Researcher: The target is 7,8-dihydroneopterin aldolase from Alloprevotella: MIEIALHQLQFYAFHGCLPQERVVGGDYTVDVHLILPDATTAIEEDDLNGTVNYAGVYEVVREEMEKPSNLLEHVCGRINRRLLTTFPLISAVTLTLTKVNPPIGAACLGASVTITTKREEV

The starting antibody Fv, numbered sequentially along each chain, is: VH: DVHLQESGPGLVKPSQSLSLTCYVTGYSSDDLYYLTWIRQFPGNKLEWMGYIDYEGDTLYNPSLKNRISITRDTSKNQFFLKLNSVTAEDTASYYCAALIRQGSKPMGYWGQGTTLTVSS VL: QIVLTQSPAIMSASPGEKVTLTCSASSTVSTNYLYWYQQKPGSSPKLWIYSASRLASGVPARFSGSGSGTSYSLTISSLEAEDGASYFCHQFSDDTSTFGGGTKLEIK

Predicted structure:
């Protein structure tokens, strides 16, 4: 079993319900954790077909982050579904999407949503 | 090519209502925006009055909440400010200003402003 | 309601000098919704900086913005005569929006 992670991918995006969030945008980070249950080919044979290309994972995340949504949960759901359908080796995706310095009227470094999606759920 | 222009009566008597229109051209009805009414008092202090956004949702400055109304007619690209029960303290230059997302960037536009005097 | 304080109210500087204007908030504002406006006499304000540090379209590269939390600044790296204006900070971090009192920058 392999766990693959991309840490703190940085984006500027337009998610949220408030007009300034949709019109002006804001800063976001994404943490991706992937579970690959069969690690044998990658570990023992140094075969690229036994793992997942990190650049391809980034591209899926980037493309979905460019599509504004009201809810961070909705964005996470789209990303997780696309990762599972695009990369057959993945059995589960855990994604944390953070809105940096959210406009909540208080000192807050970030508000985040974490969603785990398993292959059987897609 | 977005342009905003305010229009109003110039002079209003105390206790009456002030009504202003903002005429907007050069934006698509599909653009995401929020249009804000802002006034500038003698002495140059700026006060945010409230906004209306692309969904028609409004939010008002609490100090004005009982007196202010912001509305729109999207078929005519017109936005309206009404301020009830005016006093001499409402004498100011009134601006409409919009932030409009064009592509992936916000673009800011301000009207030229219109001076409103409250006097007997 | 968040109060934005800009000091001093009037500042003088010569062409070529580095100028820093400050904006202090009474409580934390979201950096993405901290704005700066430039206003010349007889004209309406213009959006100058958004998201604390992002230059609006057409703004010269000598301008920059920085800050977070309760402390923000606008810097002009080498002042030009055309930069004489009043500069206002503005926040829209929650359900309300406020402007600072402004700093009038005079060119010597």
């Amino acid at each position: 079993m392999i766990e693959i992670a991309l840490h703190q991918l940085q984006f500027y995006a337009f998610h949220g319900c408030l007009p300034q969030e949709r019109v002006v945008g804001g800063d976001y980070t994404v943490d991706v954790h992937l579970i690959l249950p069969d690690a044998t080919t990658a570990i023992e044979e140094d075969d690229l077909n036994g793992t997942v290309n990190y650049a391809g994972v980034y591209e899926v995340v980037r493309e979905e982050m460019e599509k504004p949504s009201n809810l961070l949960e909705h964005v996470c759901g789209r990303i997780n579904r696309r990762l599972l359908t695009t990369f057959p080796l993945i059995s589960a995706v855990t994604l944390t999407l953070t809105k940096v310095n959210p406009p909540i009227g208080a000192a807050c470094l970030g508000a985040s949503v974490t969603i785990t999606t398993k292959r059987e759920e897609v | 090519d977005v342009h905003l222009q305010e229009s109003g009566p110039g002079l209003v008597k105390p206790s009456q209502s002030l009504s202003l229109t903002c005429y907007v051209t050069g934006y698509s009805s599909d653009d995401l925006y929020y249009l804000t009414w802002i006034r500038q008092f003698p002495g140059n202090k700026l006060e945010w009055m409230g906004y209306i956004d692309y969904e028609g949702d409004t939010l008002y400055n609490p100090s004005l909440k009982n007196r202010i109304s912001i509305t729109r007619d999207t078929s005519k690209n017109q936005f309206f400010l009404k301020l009830n029960s005016v006093t001499a303290e409402d004498t100011a230059s009134y601006y409409c200003a919009a932030l409009i997302r064009q592509g992936s960037k916000p673009m800011g536009y301000w009207g030229q402003g219109t001076t409103l005097t409250v006097s007997s | 309601q968040i109060v934005l304080t800009q000091s001093p109210a009037i500042m003088s500087a010569s062409p070529g000098e580095k100028v820093t204007l400050t904006c202090s908030a009474s409580s934390t504002v979201s950096t993405n919704y901290l704005y700066w406006y430039q206003q010349k006499p007889g004209s309406s304000p213009k959006l100058w900086i958004y998201s604390a540090s992002r230059l609006a379209s057409g703004v010269p590269a000598r301008f920059s913005g920085s800050g977070s939390g309760t402390s923000y600044s606008l810097t002009i790296s080498s002042l030009e005569a055309e930069d004489g204006a009043s500069y206002f900070c503005h926040q829209f971090s929650d359900d309300t929006s406020t402007f600072g009192g402004g700093t009038k920058l005079e060119i010597k």

Modeller: All structures and binding changes here are computed predictions, not laboratory measurements.

Researcher: What do light-chain Y35L and R54T do?

Modeller: They are predicted to be deleterious. Light-chain Y35 rests against target V24, and R54 against target Y12. Neither smaller replacement keeps a stable contact, probably for lack of reach. The starting design remains the reference.

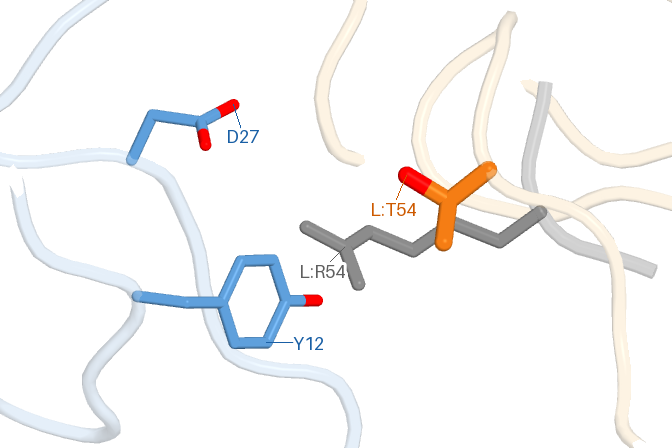
Light-chain R54T near target Y12 and D27, with the old side chain gray, the new one orange and target residues blue. Throughout, dashed lines are the polar contacts of just the one model drawn; the text counts only contacts that most of the models share.

Researcher: How about heavy-chain Y34F, L35A and S104N with light-chain S30N?

Modeller: That variant is inferior by the score. Heavy-chain F34 keeps target V23 but loses P19 and Q20. Light-chain N30 adds hydrogen bonds at target N101 and P102, while light-chain N32 loses one to the target's D27 side chain. The losses seem to outweigh the gains.

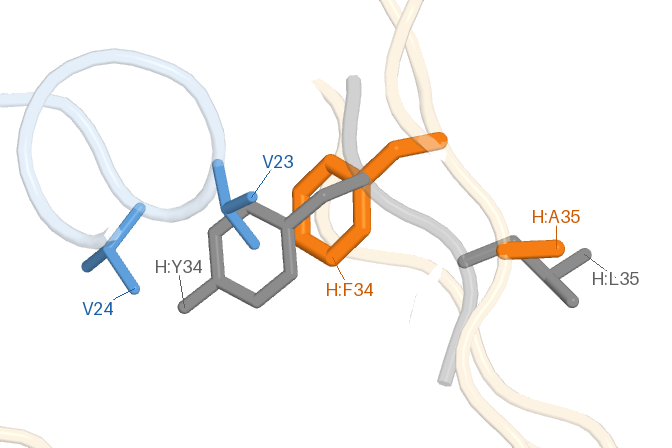
Heavy-chain Y34F and L35A near target V23 and V24, with the old binder laid onto the new pose.

Researcher: And heavy-chain L32F with D53E?

Modeller: The pair is predicted to be neutral, so the reference stays. Heavy-chain F32 settles against target R22, which the leucine only grazed, and E53 meets target P19 as the aspartate did.

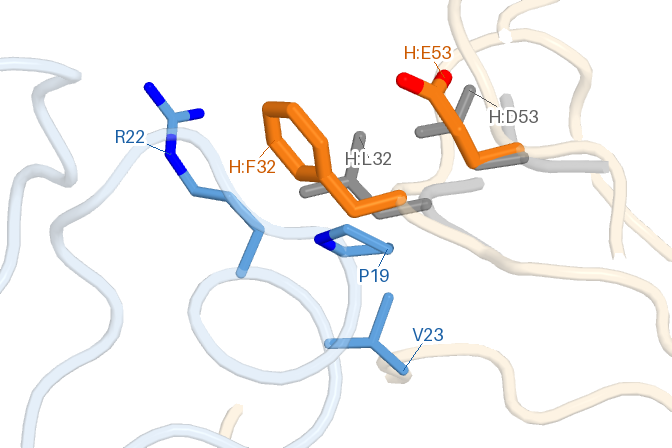
Heavy-chain L32F and D53E beside target P19, R22 and V23.

Researcher: What happens with heavy-chain Y51I and light-chain Y33N?

Modeller: The result is far inferior by the score, with no reliable binding pose. Heavy-chain Y51 lay against target P19. Light-chain Y33 spanned target Q20, E21, V24, G25 and P103, hydrogen-bonding to the G25 backbone. A small asparagine probably cannot cover that surface, though either substitution could be responsible.

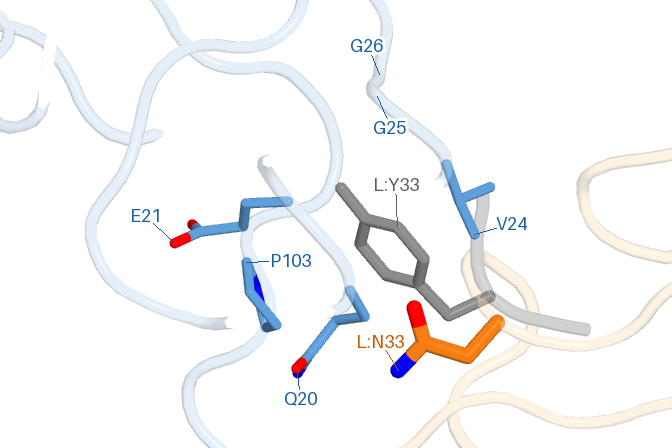
Light-chain Y33N among target Q20, E21, V24, G25 and P103.

Researcher: What about heavy-chain P106A with light-chain Y33L?

Modeller: These are predicted to be strongly deleterious, and the pose is again uncertain. Leucine is hydrophobic but lacks the tyrosine's broad, flat face. The alanine also replaces a proline that sat on target V24 and may stiffen CDR-H3.

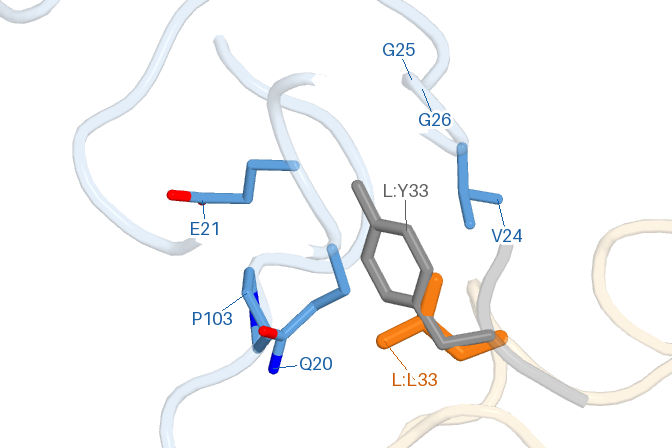
Light-chain Y33L among target Q20, E21, V24, G25 and P103.

Researcher: Suppose the heavy chain takes Y33L, Y34F, Y54V and I100T?

Modeller: It is inferior by the score. Heavy-chain V54 loses the tyrosine's contact with target R22, and D53 leaves target P19. Heavy-chain F34 and L32 pick up R22, apparently without compensating. The other substituted positions only skimmed target V23.

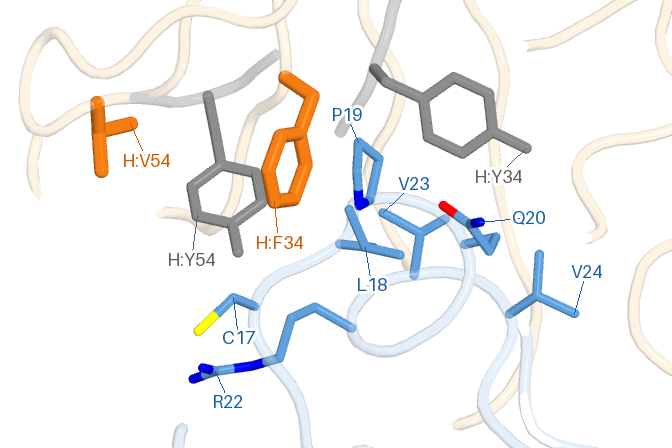
Heavy-chain Y34F and Y54V near target P19, R22 and V23.

Researcher: How do heavy-chain Y34R, Y51E and P106I fare with light-chain S93T?

Modeller: They are predicted to be highly deleterious, and no dependable pose emerges. Charged side chains replace rings that met target P19 and V23, plausibly a poor match for those nonpolar residues. The proline against target V24 goes too, so the blame cannot be apportioned.

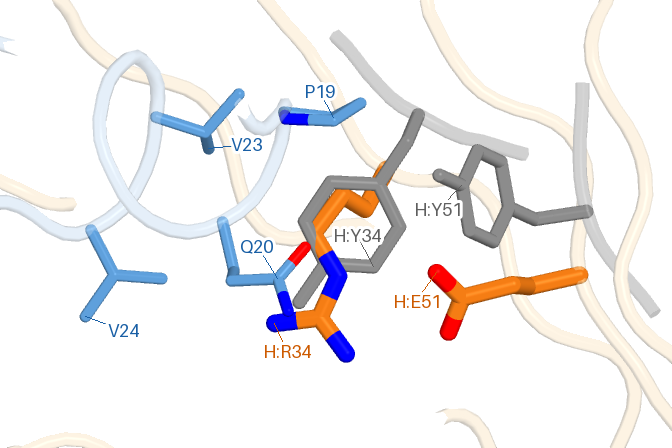
Heavy-chain Y34R and Y51E near target P19, Q20 and V23.

Researcher: What comes of light-chain S30N, F92L and D94Y?

Modeller: This set is predicted to be beneficial and becomes the reference. Light-chain N30 hydrogen-bonds to both backbone and side chain of target N101, as its amide allows, and touches P103. Light-chain Y94 extends the aspartate's contact with target G105 to I104. Light-chain L92 stays against target Q20, while the backbone hydrogen bond passes to neighbouring S93. Any of these may contribute.

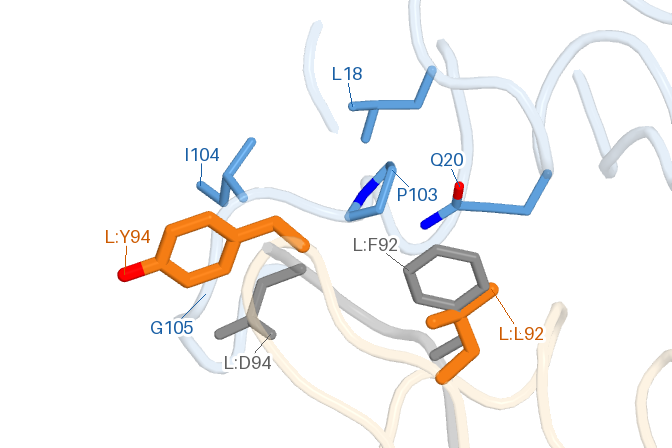
Light-chain D94Y and F92L near target Q20, I104 and G105.

Researcher: And heavy-chain L32P with light-chain Y94E?

Modeller: The pair is superior by the score and is carried forward. Heavy-chain P32 now nestles against target R22, and L99 gains target V23, while light-chain E94 retains target I104. Proline may steady CDR-H1. Light-chain hydrogen bonds to target D27 and Y12 disappear, however, so the contacts explain the gain only partly.

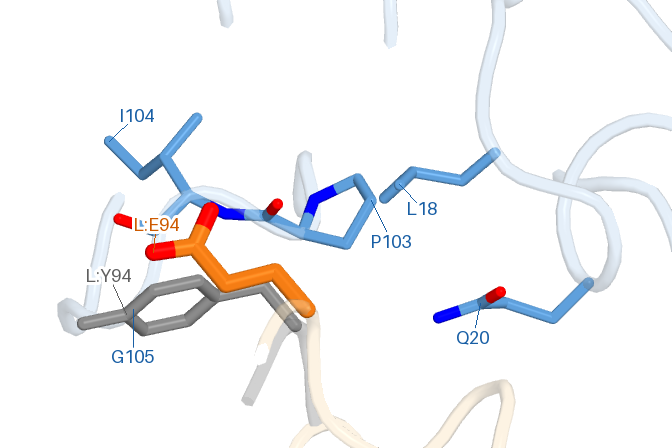
Light-chain Y94E near target Q20, I104 and G105.

Researcher: What about heavy-chain Y34F with light-chain N30S, L92F and E94Y?

Modeller: That combination is predicted to be deleterious. Light-chain S30 loses the hydrogen bond to the target's N101 side chain, F92 only brushes target Q20, and Y94 meets target L18 instead of I104. Heavy-chain F34 preserves the tyrosine's contacts. A new salt bridge from light-chain R54 to target D27 is apparently not enough.

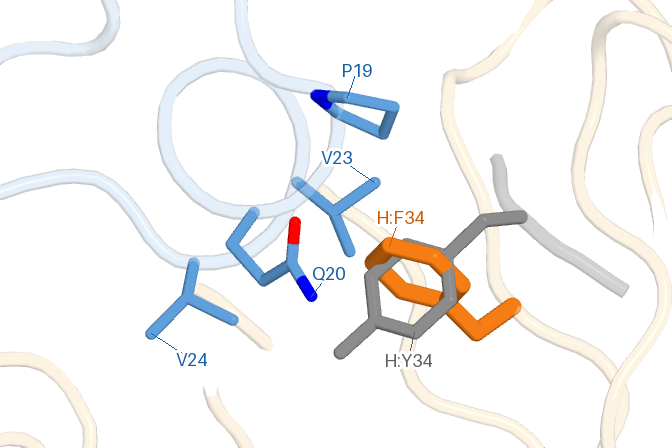
Heavy-chain Y34F against target P19, Q20 and V23.

Researcher: How does heavy-chain P106T do with light-chain Y35K and E94A?

Modeller: It is inferior to the reference by the score. Heavy-chain T106 trades packing on target V23 and V24 for hydrogen bonds to their backbone. Light-chain K35 loses target V24, and A94 loses I104. Polar bonds may be poor payment for that nonpolar contact.

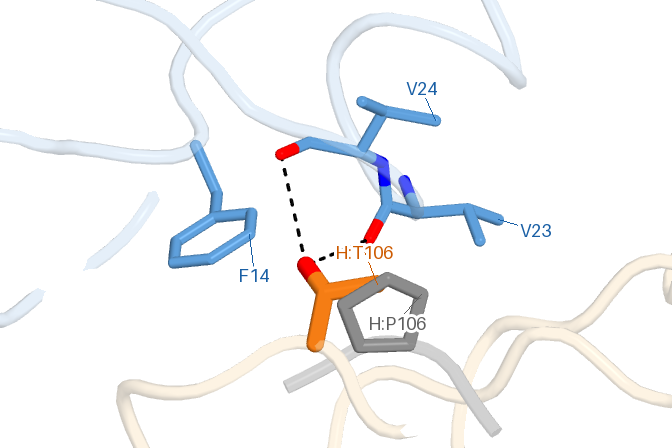
Heavy-chain P106T near target F14, V23 and V24.

Researcher: And heavy-chain Y54W and I100V with light-chain Y33F?

Modeller: These are predicted to be neutral, leaving the reference in place. Light-chain F33 loses the hydrogen bond to target G25 but keeps the packing, suggesting that the ring matters more than the hydroxyl. Heavy-chain W54 holds target R22 and adds P19, which could mask a small cost, while V100 stays peripheral.

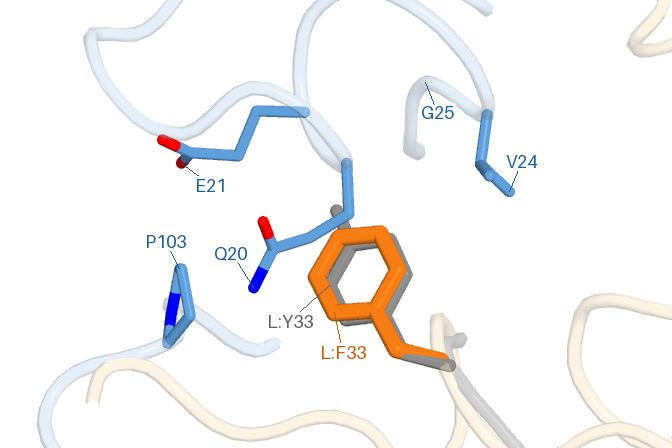
Light-chain Y33F among target Q20, E21, V24, G25 and P103.

Researcher: What do heavy-chain Y33K and I100V do with light-chain N30D?

Modeller: They are far inferior by the score, without a trustworthy pose. Aspartate lacks the amide donor that light-chain N30 can offer target N101, and lysine puts a charge near target V23. Either seems a likelier cause than I100V, which was part of a neutral round.

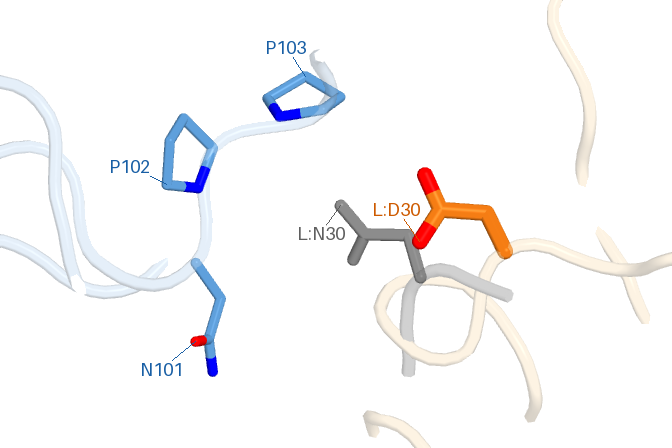
Light-chain N30D beside target N101, P102 and P103.

Researcher: Suppose heavy-chain D53F, R101Y and P106Y join light-chain N30W?

Modeller: The effect is predicted to be strongly deleterious. The pose shifts, perhaps to accommodate the added rings. Heavy-chain Y101 gives up the arginine's hold on target F14, V23 and the R22 backbone. Heavy-chain F53 moves from target P19 to R22, and Y106 from the target valines to Y12. Light-chain W30 loses the hydrogen bonds to target N101.

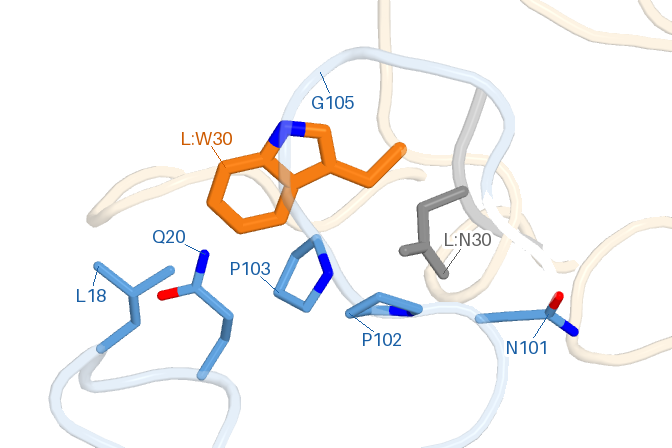
Light-chain N30W near target L18, N101 and P103.

Researcher: What about heavy-chain Y34F with light-chain V29I and E94Y?

Modeller: The variant is far inferior by the score. Light-chain Y94 again swaps target I104 for L18, and S93 loses its backbone hydrogen bond to target Q20. Heavy-chain F34 keeps its contacts, and light-chain position 29 has no stable ones before or after. The contacts don't account for so large a drop.

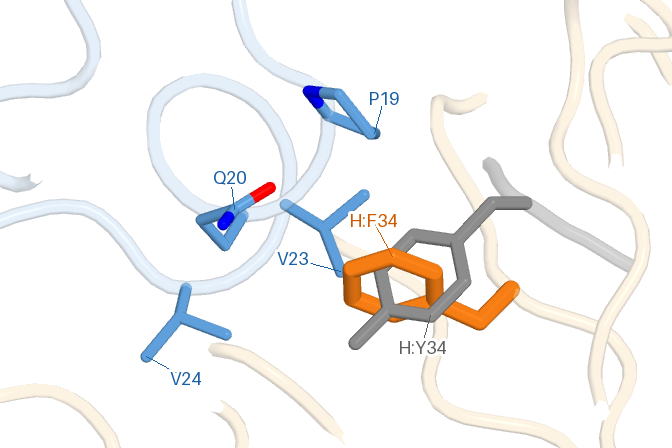
Heavy-chain Y34F beside target P19, Q20 and V23.

Researcher: And heavy-chain Y34V and R101Y with light-chain Y33I?

Modeller: They are predicted to be severely deleterious, with no convincing pose. All three original residues gripped the target helix spanning P19 to V24. Branched aliphatic side chains probably cannot stand in for the rings, though the arginine's loss may matter as much.

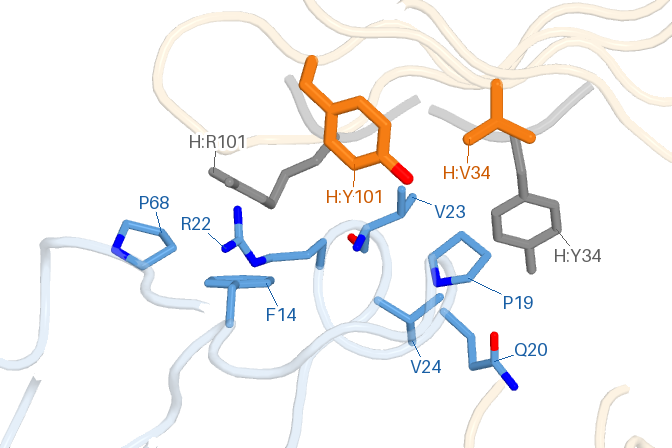
Heavy-chain R101Y and Y34V near target F14, P19 and V23, with the variant laid onto the earlier design's pose.

Researcher: How does heavy-chain Y34F fare with light-chain Y35R, R54H and S93N?

Modeller: It is superior by the score and becomes the reference. Light-chain H54 keeps target Y12 and adds a hydrogen bond to D27. Heavy-chain F34 retains target P19, Q20 and V23, while P32 and Y54 gain V23. Against that, light-chain R35 only grazes target V24, N93 loses the bond to target Q20, and heavy-chain R101 loses its bond to target R22. No single substitution can take the credit, especially as Y34F also appears in inferior variants.

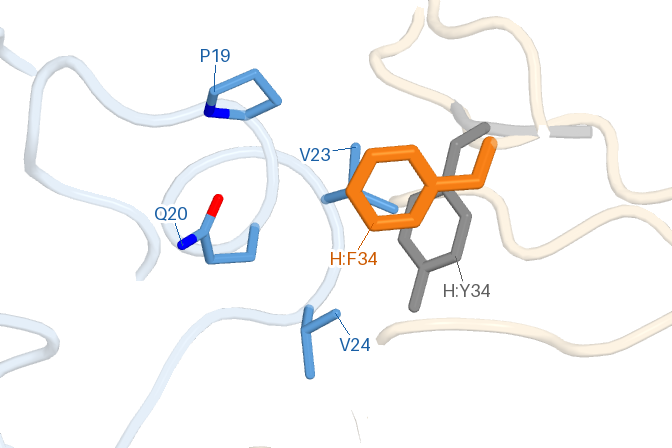
Heavy-chain Y34F near target P19, Q20 and V23, with the old binder laid onto the new pose.

Researcher: Which design is best overall?

Modeller: That one, which is far superior to the start by the score and has a confidently predicted interface. It carries heavy-chain L32P and Y34F with light-chain S30N, Y35R, R54H, F92L, S93N and D94E.

Its sequence is: VH: DVHLQESGPGLVKPSQSLSLTCYVTGYSSDDPYFLTWIRQFPGNKLEWMGYIDYEGDTLYNPSLKNRISITRDTSKNQFFLKLNSVTAEDTASYYCAALIRQGSKPMGYWGQGTTLTVSS VL: QIVLTQSPAIMSASPGEKVTLTCSASSTVNTNYLRWYQQKPGSSPKLWIYSASHLASGVPARFSGSGSGTSYSLTISSLEAEDGASYFCHQLNEDTSTFGGGTKLEIK

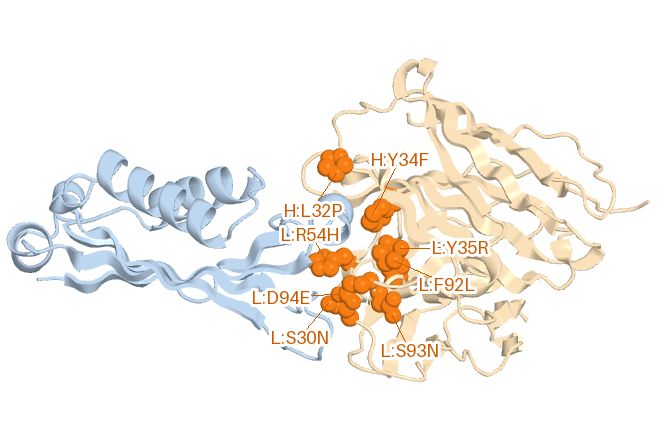
The final complex, with the target pale blue, the binder pale orange and side chains that differ from the start as orange spheres.

Researcher: So what does this target want from a binder?

Modeller: The predictions favor aromatic rings at light-chain 33 and heavy-chain 34 and 54, covering the target's P19 to V24 helix, with hydroxyls seemingly optional. Heavy-chain P32, R101 and P106 complete the packing around target R22, V23, V24 and F14. At the polar edges, they favor light-chain asparagines 30 and 32 against the backbone at target N101, and light-chain H54 at target Y12 and D27.

They disfavor replacing those rings with smaller or charged side chains, exchanging heavy-chain R101 or P106, and putting an acid or a bulky ring at light-chain 30. Because the substitutions always come in groups, each preference remains an inference.